# Side-chain requirements of a minibinder against a bacterial ASCH domain

The starting design is a 73-residue minibinder that rests two helices, and the long loop between them, against the strands and adjoining loops of a bacterial ASCH domain-containing protein. None of the binders described here has been made or assayed, and all structures and binding effects are computed.

Target sequence: MYALNFYTDLYGDVLRNNRKTVTIRMGDKSDKYQTGMVVWVTIGPRFGRRQKLYSAILDRVEVKTIAELSPRDIERENPEFRTQDDVINVLSRIYGDLITPDHRVTVIYFSRIDE

Starting binder sequence: SRRALARRTQRELKRILRRLDRVFEERGAGNPAADGEVPLTPFEARLFRRFFRLFQFLRANYTPAEFSRVARE

Co-folded model of the target and the binder:
Amino acid sequence: MYALNFYTDLYGDVLRNNRKTVTIRMGDKSDKYQTGMVVWVTIGPRFGRRQKLYSAILDRVEVKTIAELSPRDIERENPEFRTQDDVINVLSRIYGDLITPDHRVTVIYFSRIDE
Amino acid sequence: SRRALARRTQRELKRILRRLDRVFEERGAGNPAADGEVPLTPFEARLFRRFFRLFQFLRANYTPAEFSRVARE
């Protein structure tokens, strides 16, 4: 079973209030994340102990280029984002590389499971 | 009745989710690979498959609004 982990200081509030329902990961991760999977949504550091916020189901997993991101994909990744350039800027900072619209990403759509 | 079945199914889903939450606390929270797989025992894997079937049953037979209303009772 897998977790979708996020950095606490960036995403905690938008995850808890269900405004973030998409996460965009560099490359093709479709062998790991598949539609219909249940995952833990977690916050915390890359190394160290993580906190589970909730369980979620993966409604859809798509591999596409950054240029193919829809405005809805971008908004659901981060409600403050407006364009693919916002996504490129964040990914460039995370990976430390030049990111272009031709790069492939895995777009993971998830829904919180109610308890 | 239809409502009673939904409540019973939802309670079972909640029980399974709580057990999977214990798997997270025992094996997932301290996993050094944040994106690494947490393996399940055969018993836990059976519970996960049962959860998936029950969850799909509810999605196929109830709207989200119906499910939320039942949960508040």

On the binder's first helix, F24 lies against target W40, T42, Q51 and K52, while D21 and E25 form salt bridges with target K52 and R49, respectively. The binder loop makes main-chain hydrogen bonds from A29 to target R50 and from V38 to target M1. The second helix presents four phenylalanines, F48, F51, F52 and F55, to a patch formed by target G36, V38, I57 and I113. Each mutant is built on, and compared with, the running best, which is initially this design.

## 1. A29Y

Binder loop residue A29, which rests on target R49 and pairs with the backbone of R50, becomes tyrosine. Judged against the running best, the mutant's predicted hold on the target is looser. No reliable pose emerges, so the idea that the ring crowds the backbone pairing remains an inference.

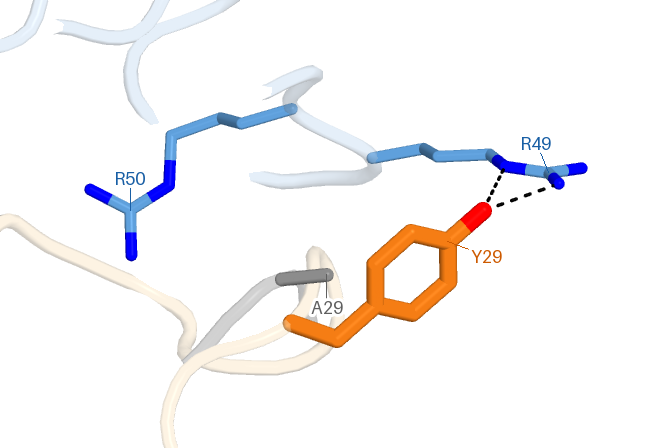
A29Y beside target R49 and R50, with the old side chain in gray, the new one in orange and target residues in blue. Dashes in these pictures mark polar contacts in a single prediction; a bond that most other predictions lack is treated as absent in the text.

## 2. R59H

Histidine replaces R59, on the binder's second helix, which only grazes target I57 and D59. With R59H introduced, the computed affinity holds steady. The histidine finds no lasting contact, suggesting that the arginine contributes little in this setting. The substitution is not kept.

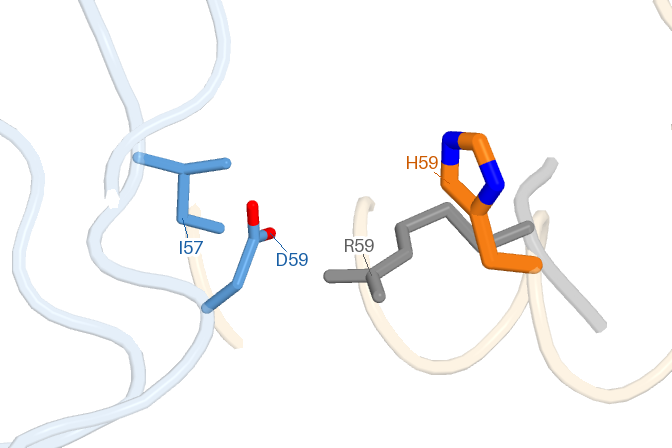
R59H with target I57 and D59.

## 3. F51A

F51, on the binder's second helix, lies against target V38 and I113 and is cut back to alanine. The modelled grip of the mutant tightens, and it becomes the running best.

A51 has no stable target contact, but three appear elsewhere: binder L17 with target I113, binder F48 with target M37, and binder F52 with target I57. Binder F24 loses target Q51. Removing the ring may let both helices settle more favorably, so a residue that touches the target is not necessarily helping.

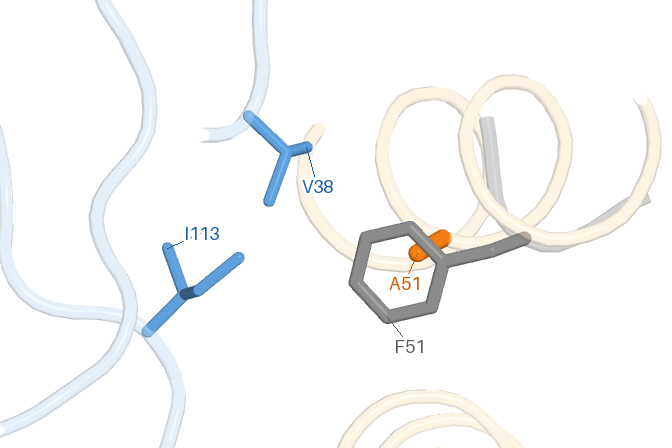
F51A with target V38 and I113.

## 4. L13W

Tryptophan replaces L13, a residue of the binder's first helix in marginal contact with target I113. The predicted hold is far looser than that of the running best, and the mutant cannot be placed on the target with confidence. The bulky indole may disturb the packing of the binder's helices or their approach to the target.

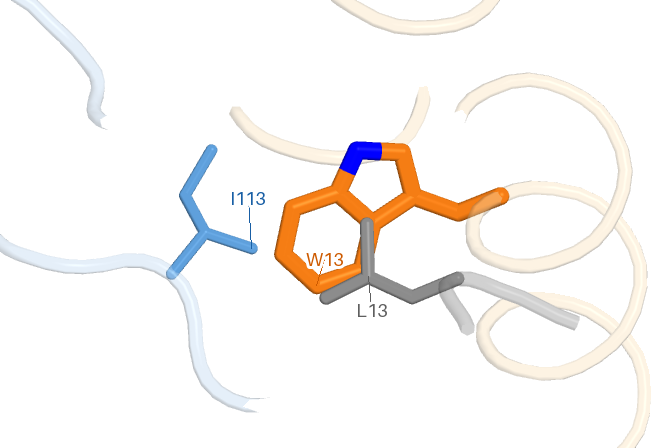
L13W with target I113.

## 5. F48H

F48, on the binder's second helix, now contacts target M1, M37 and V38, and is changed to histidine. With F48H introduced, the predicted affinity rises sharply, and the substitution joins F51A in the running best.

H48 still lies against target M1 and V38 and adds a hydrogen bond to the V38 backbone. Binder L17, P32 and D35 gain packing with target S55, R50 and K32, respectively, while hydrogen bonds from binder D35 to target K32 and from binder E37 to target Y2 disappear. A smaller, more polar ring plausibly suits a site with an accessible backbone group, although this mutant cannot separate gaining the hydrogen bond from losing the phenyl ring.

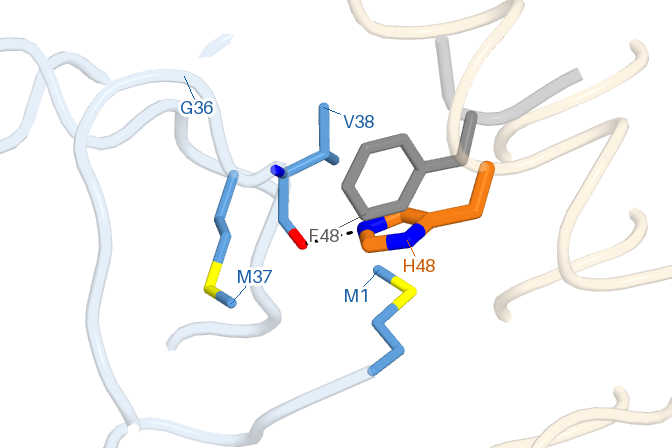
F48H with target M1, G36, M37 and V38.

## 6. D35L

Leucine replaces binder loop residue D35, which packs and forms a salt bridge with target K32 and has a backbone hydrogen bond to target Y33. The mutant's computed grip loosens. L35 only brushes target A3, N5 and R50, and binder P32 loses its contact with that arginine. A hydrocarbon side chain cannot supply the charge pair, which probably helps to position the loop.

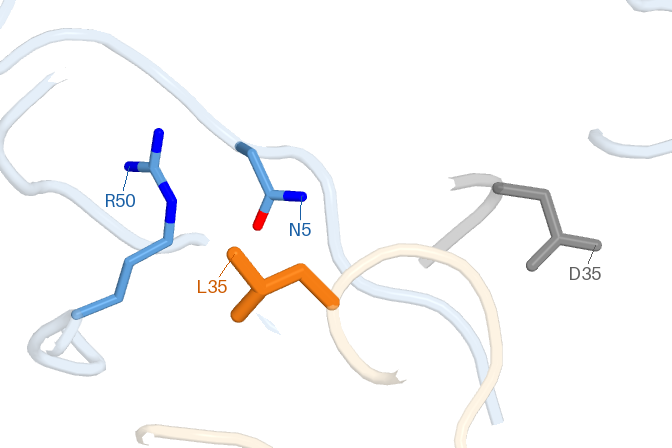
D35L with target N5 and R50, the old binder superimposed on the new pose.

## 7. A29G

Binder A29, still set against target R49 and bonded to the R50 backbone, becomes glycine. Relative to the running best, the modelled hold is much looser.

The main-chain bond survives, but the packing on target R49 is gone, as are the contact of binder F24 with target R50 and the bond from binder D35 to target Y33. The methyl group probably both fills a small space and restrains the loop. Since tyrosine also fares worse, the position appears to tolerate only a narrow range of sizes.

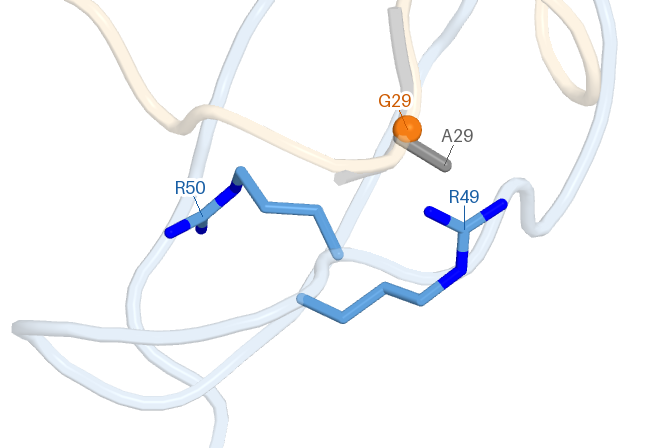
A29G with target R49 and R50.

## 8. D35Y

Binder D35, the partner of target K32 and Y33, is changed to tyrosine. With this substitution, the expected affinity falls. Y35 makes only glancing contact with target N5 and K32, and binder P32 again parts from target R50. That an aliphatic and an aromatic residue both do worse points to the lost carboxylate as the common cause, though both also add bulk.

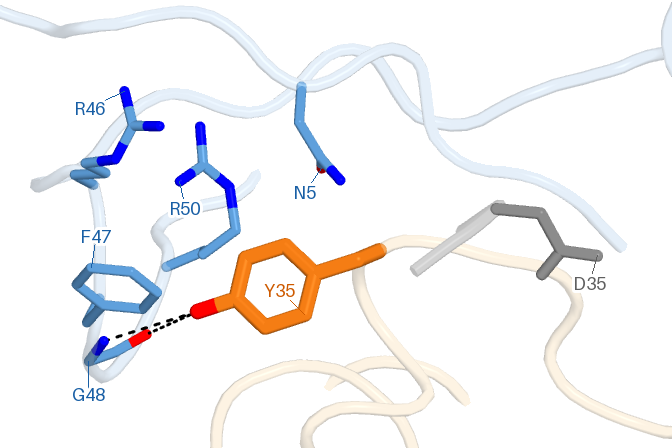
D35Y with target N5, R46, F47, G48 and R50, the old binder superimposed on the new pose.

## 9. E37L

E37, in the binder loop, leans on target Y2 and is replaced by leucine. The predicted grip neither tightens nor loosens, and glutamate stays. L37 keeps the tyrosine contact, although backbone hydrogen bonds from binder E25 to target R49 and from binder D35 to target Y33 are lost. The position seems to work through packing more than through charge.

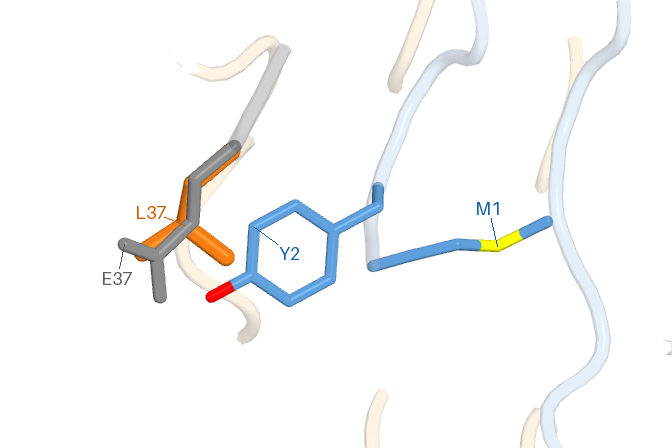
E37L with target M1 and Y2.

## 10. L20E

Glutamate replaces L20, which extends from the binder's first helix to target M1. Judged against the running best, the computed hold is far looser. No dependable pose is obtained, but a likely explanation is the cost of burying a charge where leucine meets a nonpolar methionine.

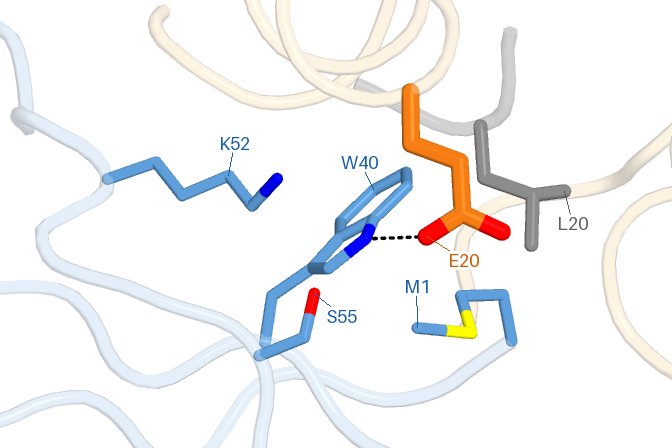
L20E with target M1, W40, K52 and S55.

## 11. F55E

F55, on the binder's second helix, covers target I57 and I113 and becomes glutamate. With F55E introduced, the predicted affinity is essentially unchanged, and the running best stands.

E55 retains only the I113 contact. Binder R59 gains a hydrogen bond to the backbone of target R112, while binder D35 loses its bond to target Y33. These changes may offset one another, and the site may be exposed enough for the carboxylate to remain solvated.

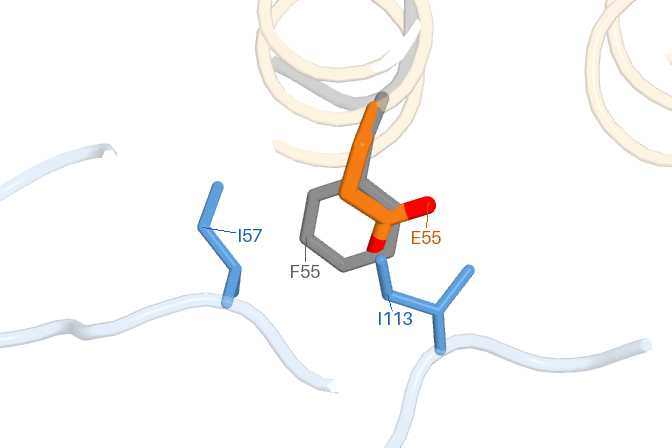
F55E with target I57 and I113.

## 12. E37D

Binder E37, which lies against target Y2, is shortened to aspartate. The modelled grip of the mutant loosens.

D37 still meets the tyrosine, binder L13 gains target I113, and binder D35 loses its bond to target Y33. That bond also vanishes in neutral mutants, so the contacts do not explain the result. Given that leucine is tolerated, aspartate may offer too little nonpolar surface or hold its charge too near the ring.

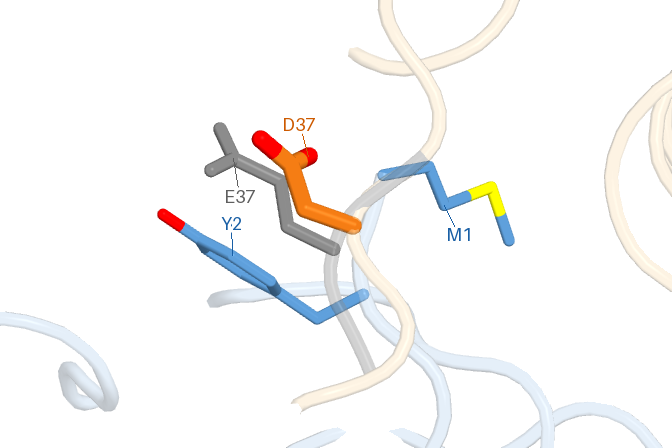
E37D with target M1 and Y2.

## 13. G30A

Alanine replaces binder loop residue G30, which lightly touches target R49. The predicted hold is neither firmer nor looser than that of the running best, so glycine remains. A30 skims target G48 and R49, suggesting room for a methyl group but little for it to bury.

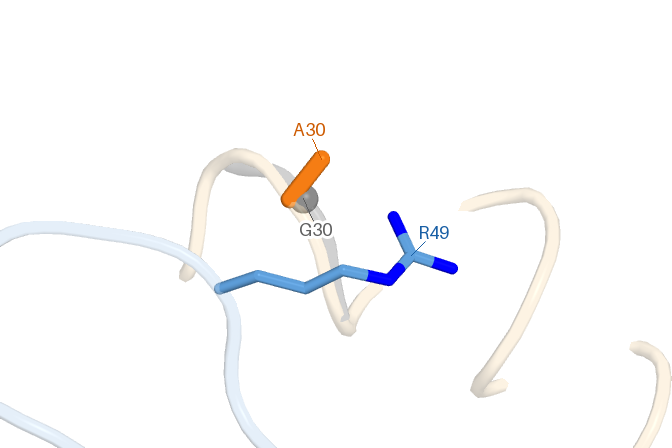
G30A with target R49.

## 14. F52G

F52, on the binder's second helix, sits on target G36 and I57 and is reduced to glycine. With F52G introduced, the computed affinity rises, and the mutant becomes the running best.

G52 has only faint contact with target G36, V38 and I57, and binder L17 loses target I113. No added interaction accounts for the gain. As at binder position 51, the ring may be too large for the helix to lie comfortably against these strands.

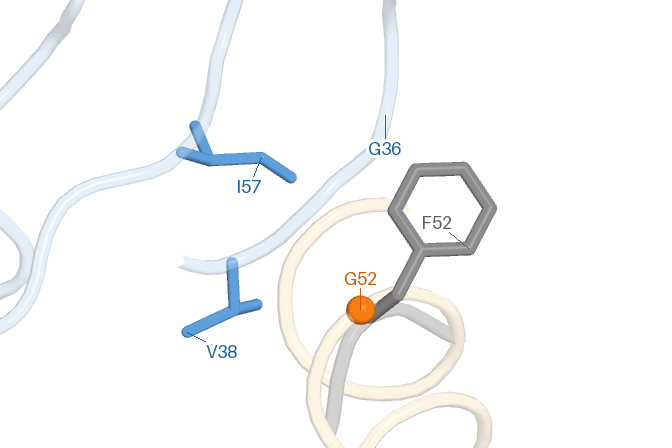
F52G with target G36, V38 and I57.

## 15. Q56S

Q56, one turn further along the same helix, rests on target I57 and is changed to serine. The expected grip neither tightens nor loosens, and the substitution is set aside. S56 scarcely reaches the isoleucine, which implies that the glutamine's packing is worth little.

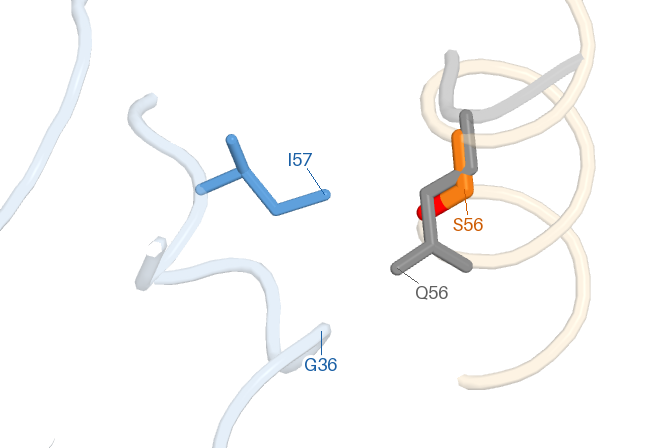
Q56S with target G36 and I57.

## 16. Q56N

Binder Q56, in contact with target I57, is shortened to asparagine, which preserves the amide. Against the running best, the modelled hold is about the same, and glutamine is retained. N56 only grazes target G36 and I57. Together with the serine mutant, this suggests a position that accepts polar residues of several lengths.

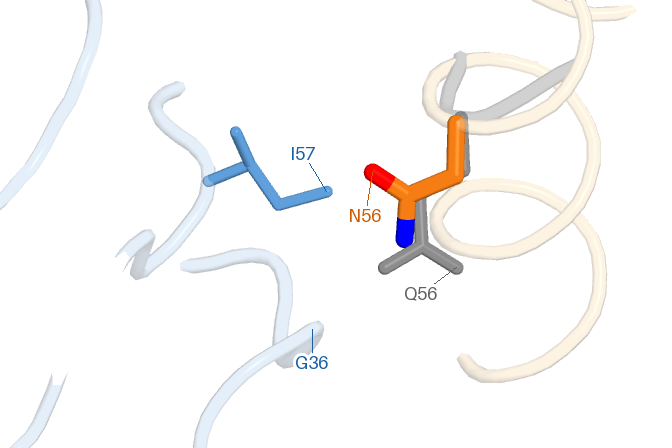
Q56N with target G36 and I57.

## 17. H48A

Alanine replaces binder H48, which contacts target M1 and V38 and hydrogen-bonds to the V38 backbone. With H48A introduced, the predicted affinity holds steady, and histidine stays in the running best.

A48 hardly touches either residue, while binder R59 gains a hydrogen bond to target S111. The histidine's own bond thus appears dispensable, and the earlier gain may owe more to removing phenylalanine. This reading is tentative, because F52G is now present and the new arginine bond may compensate.

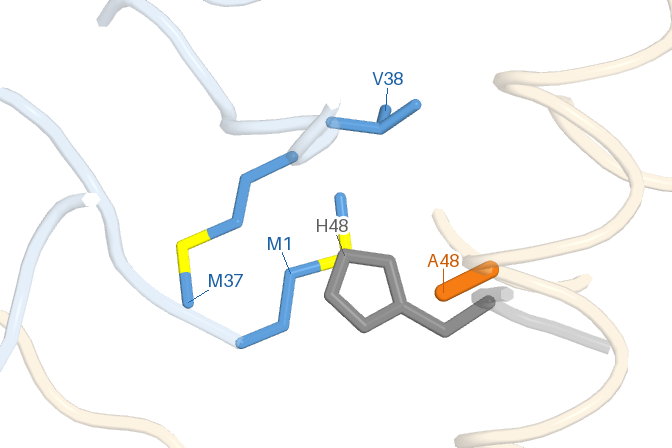
H48A with target M1, M37 and V38.

## 18. R11H

R11, on the binder's first helix, has no persistent target contact and becomes histidine. The computed grip neither tightens nor loosens. H11 likewise stays clear of the target, as befits a position outside the interface, and is not carried forward.

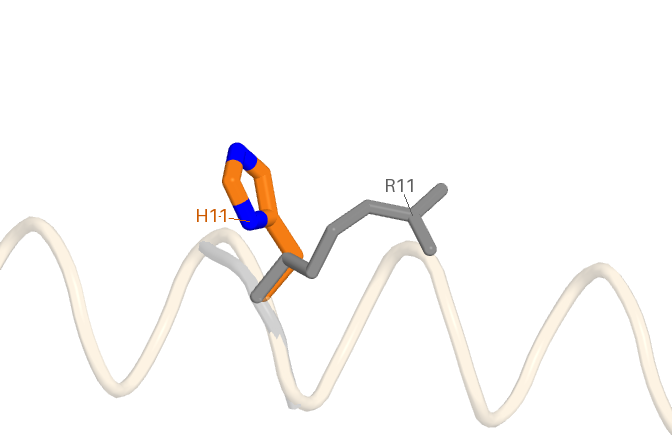
R11H, with no target residue near enough to be drawn.

## The final design and what the target favors

The best design overall carries F48H, F51A and F52G. It is predicted to bind far better than the starting design, and its interface is modelled with confidence.

Final binder sequence: SRRALARRTQRELKRILRRLDRVFEERGAGNPAADGEVPLTPFEARLHRRAGRLFQFLRANYTPAEFSRVARE

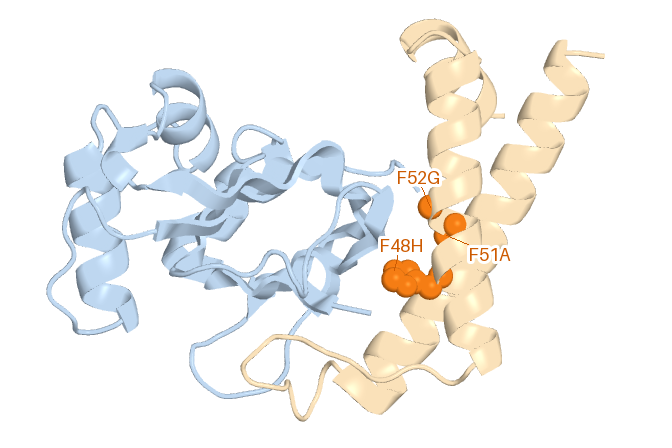
The final complex, with the target in pale blue, the binder in pale orange and side chains that differ from the start as orange spheres.

The predictions favor an interface carried by the binder's first helix and loop. Position 20 does best with the nonpolar leucine against target M1, position 29 with alanine against target R49, and position 35 with aspartate beside target K32. Position 37 accepts glutamate or leucine against target Y2. The model also retains the packing of binder F24, the salt bridges of binder D21 and E25, and main-chain bonds from binder G36 and V38 to target A3 and M1, although no substitution tests these positions.

On the binder's second helix, the predictions favor less aromatic bulk: histidine or alanine at 48, alanine at 51 and glycine at 52. Binder positions 11, 30, 55, 56 and 59 tolerate the substitutions tried. The changes predicted to weaken binding most, and so the first to avoid, are tryptophan at 13, glutamate at 20 and glycine at 29, followed by tyrosine at 29, a large uncharged residue at 35 and aspartate at 37.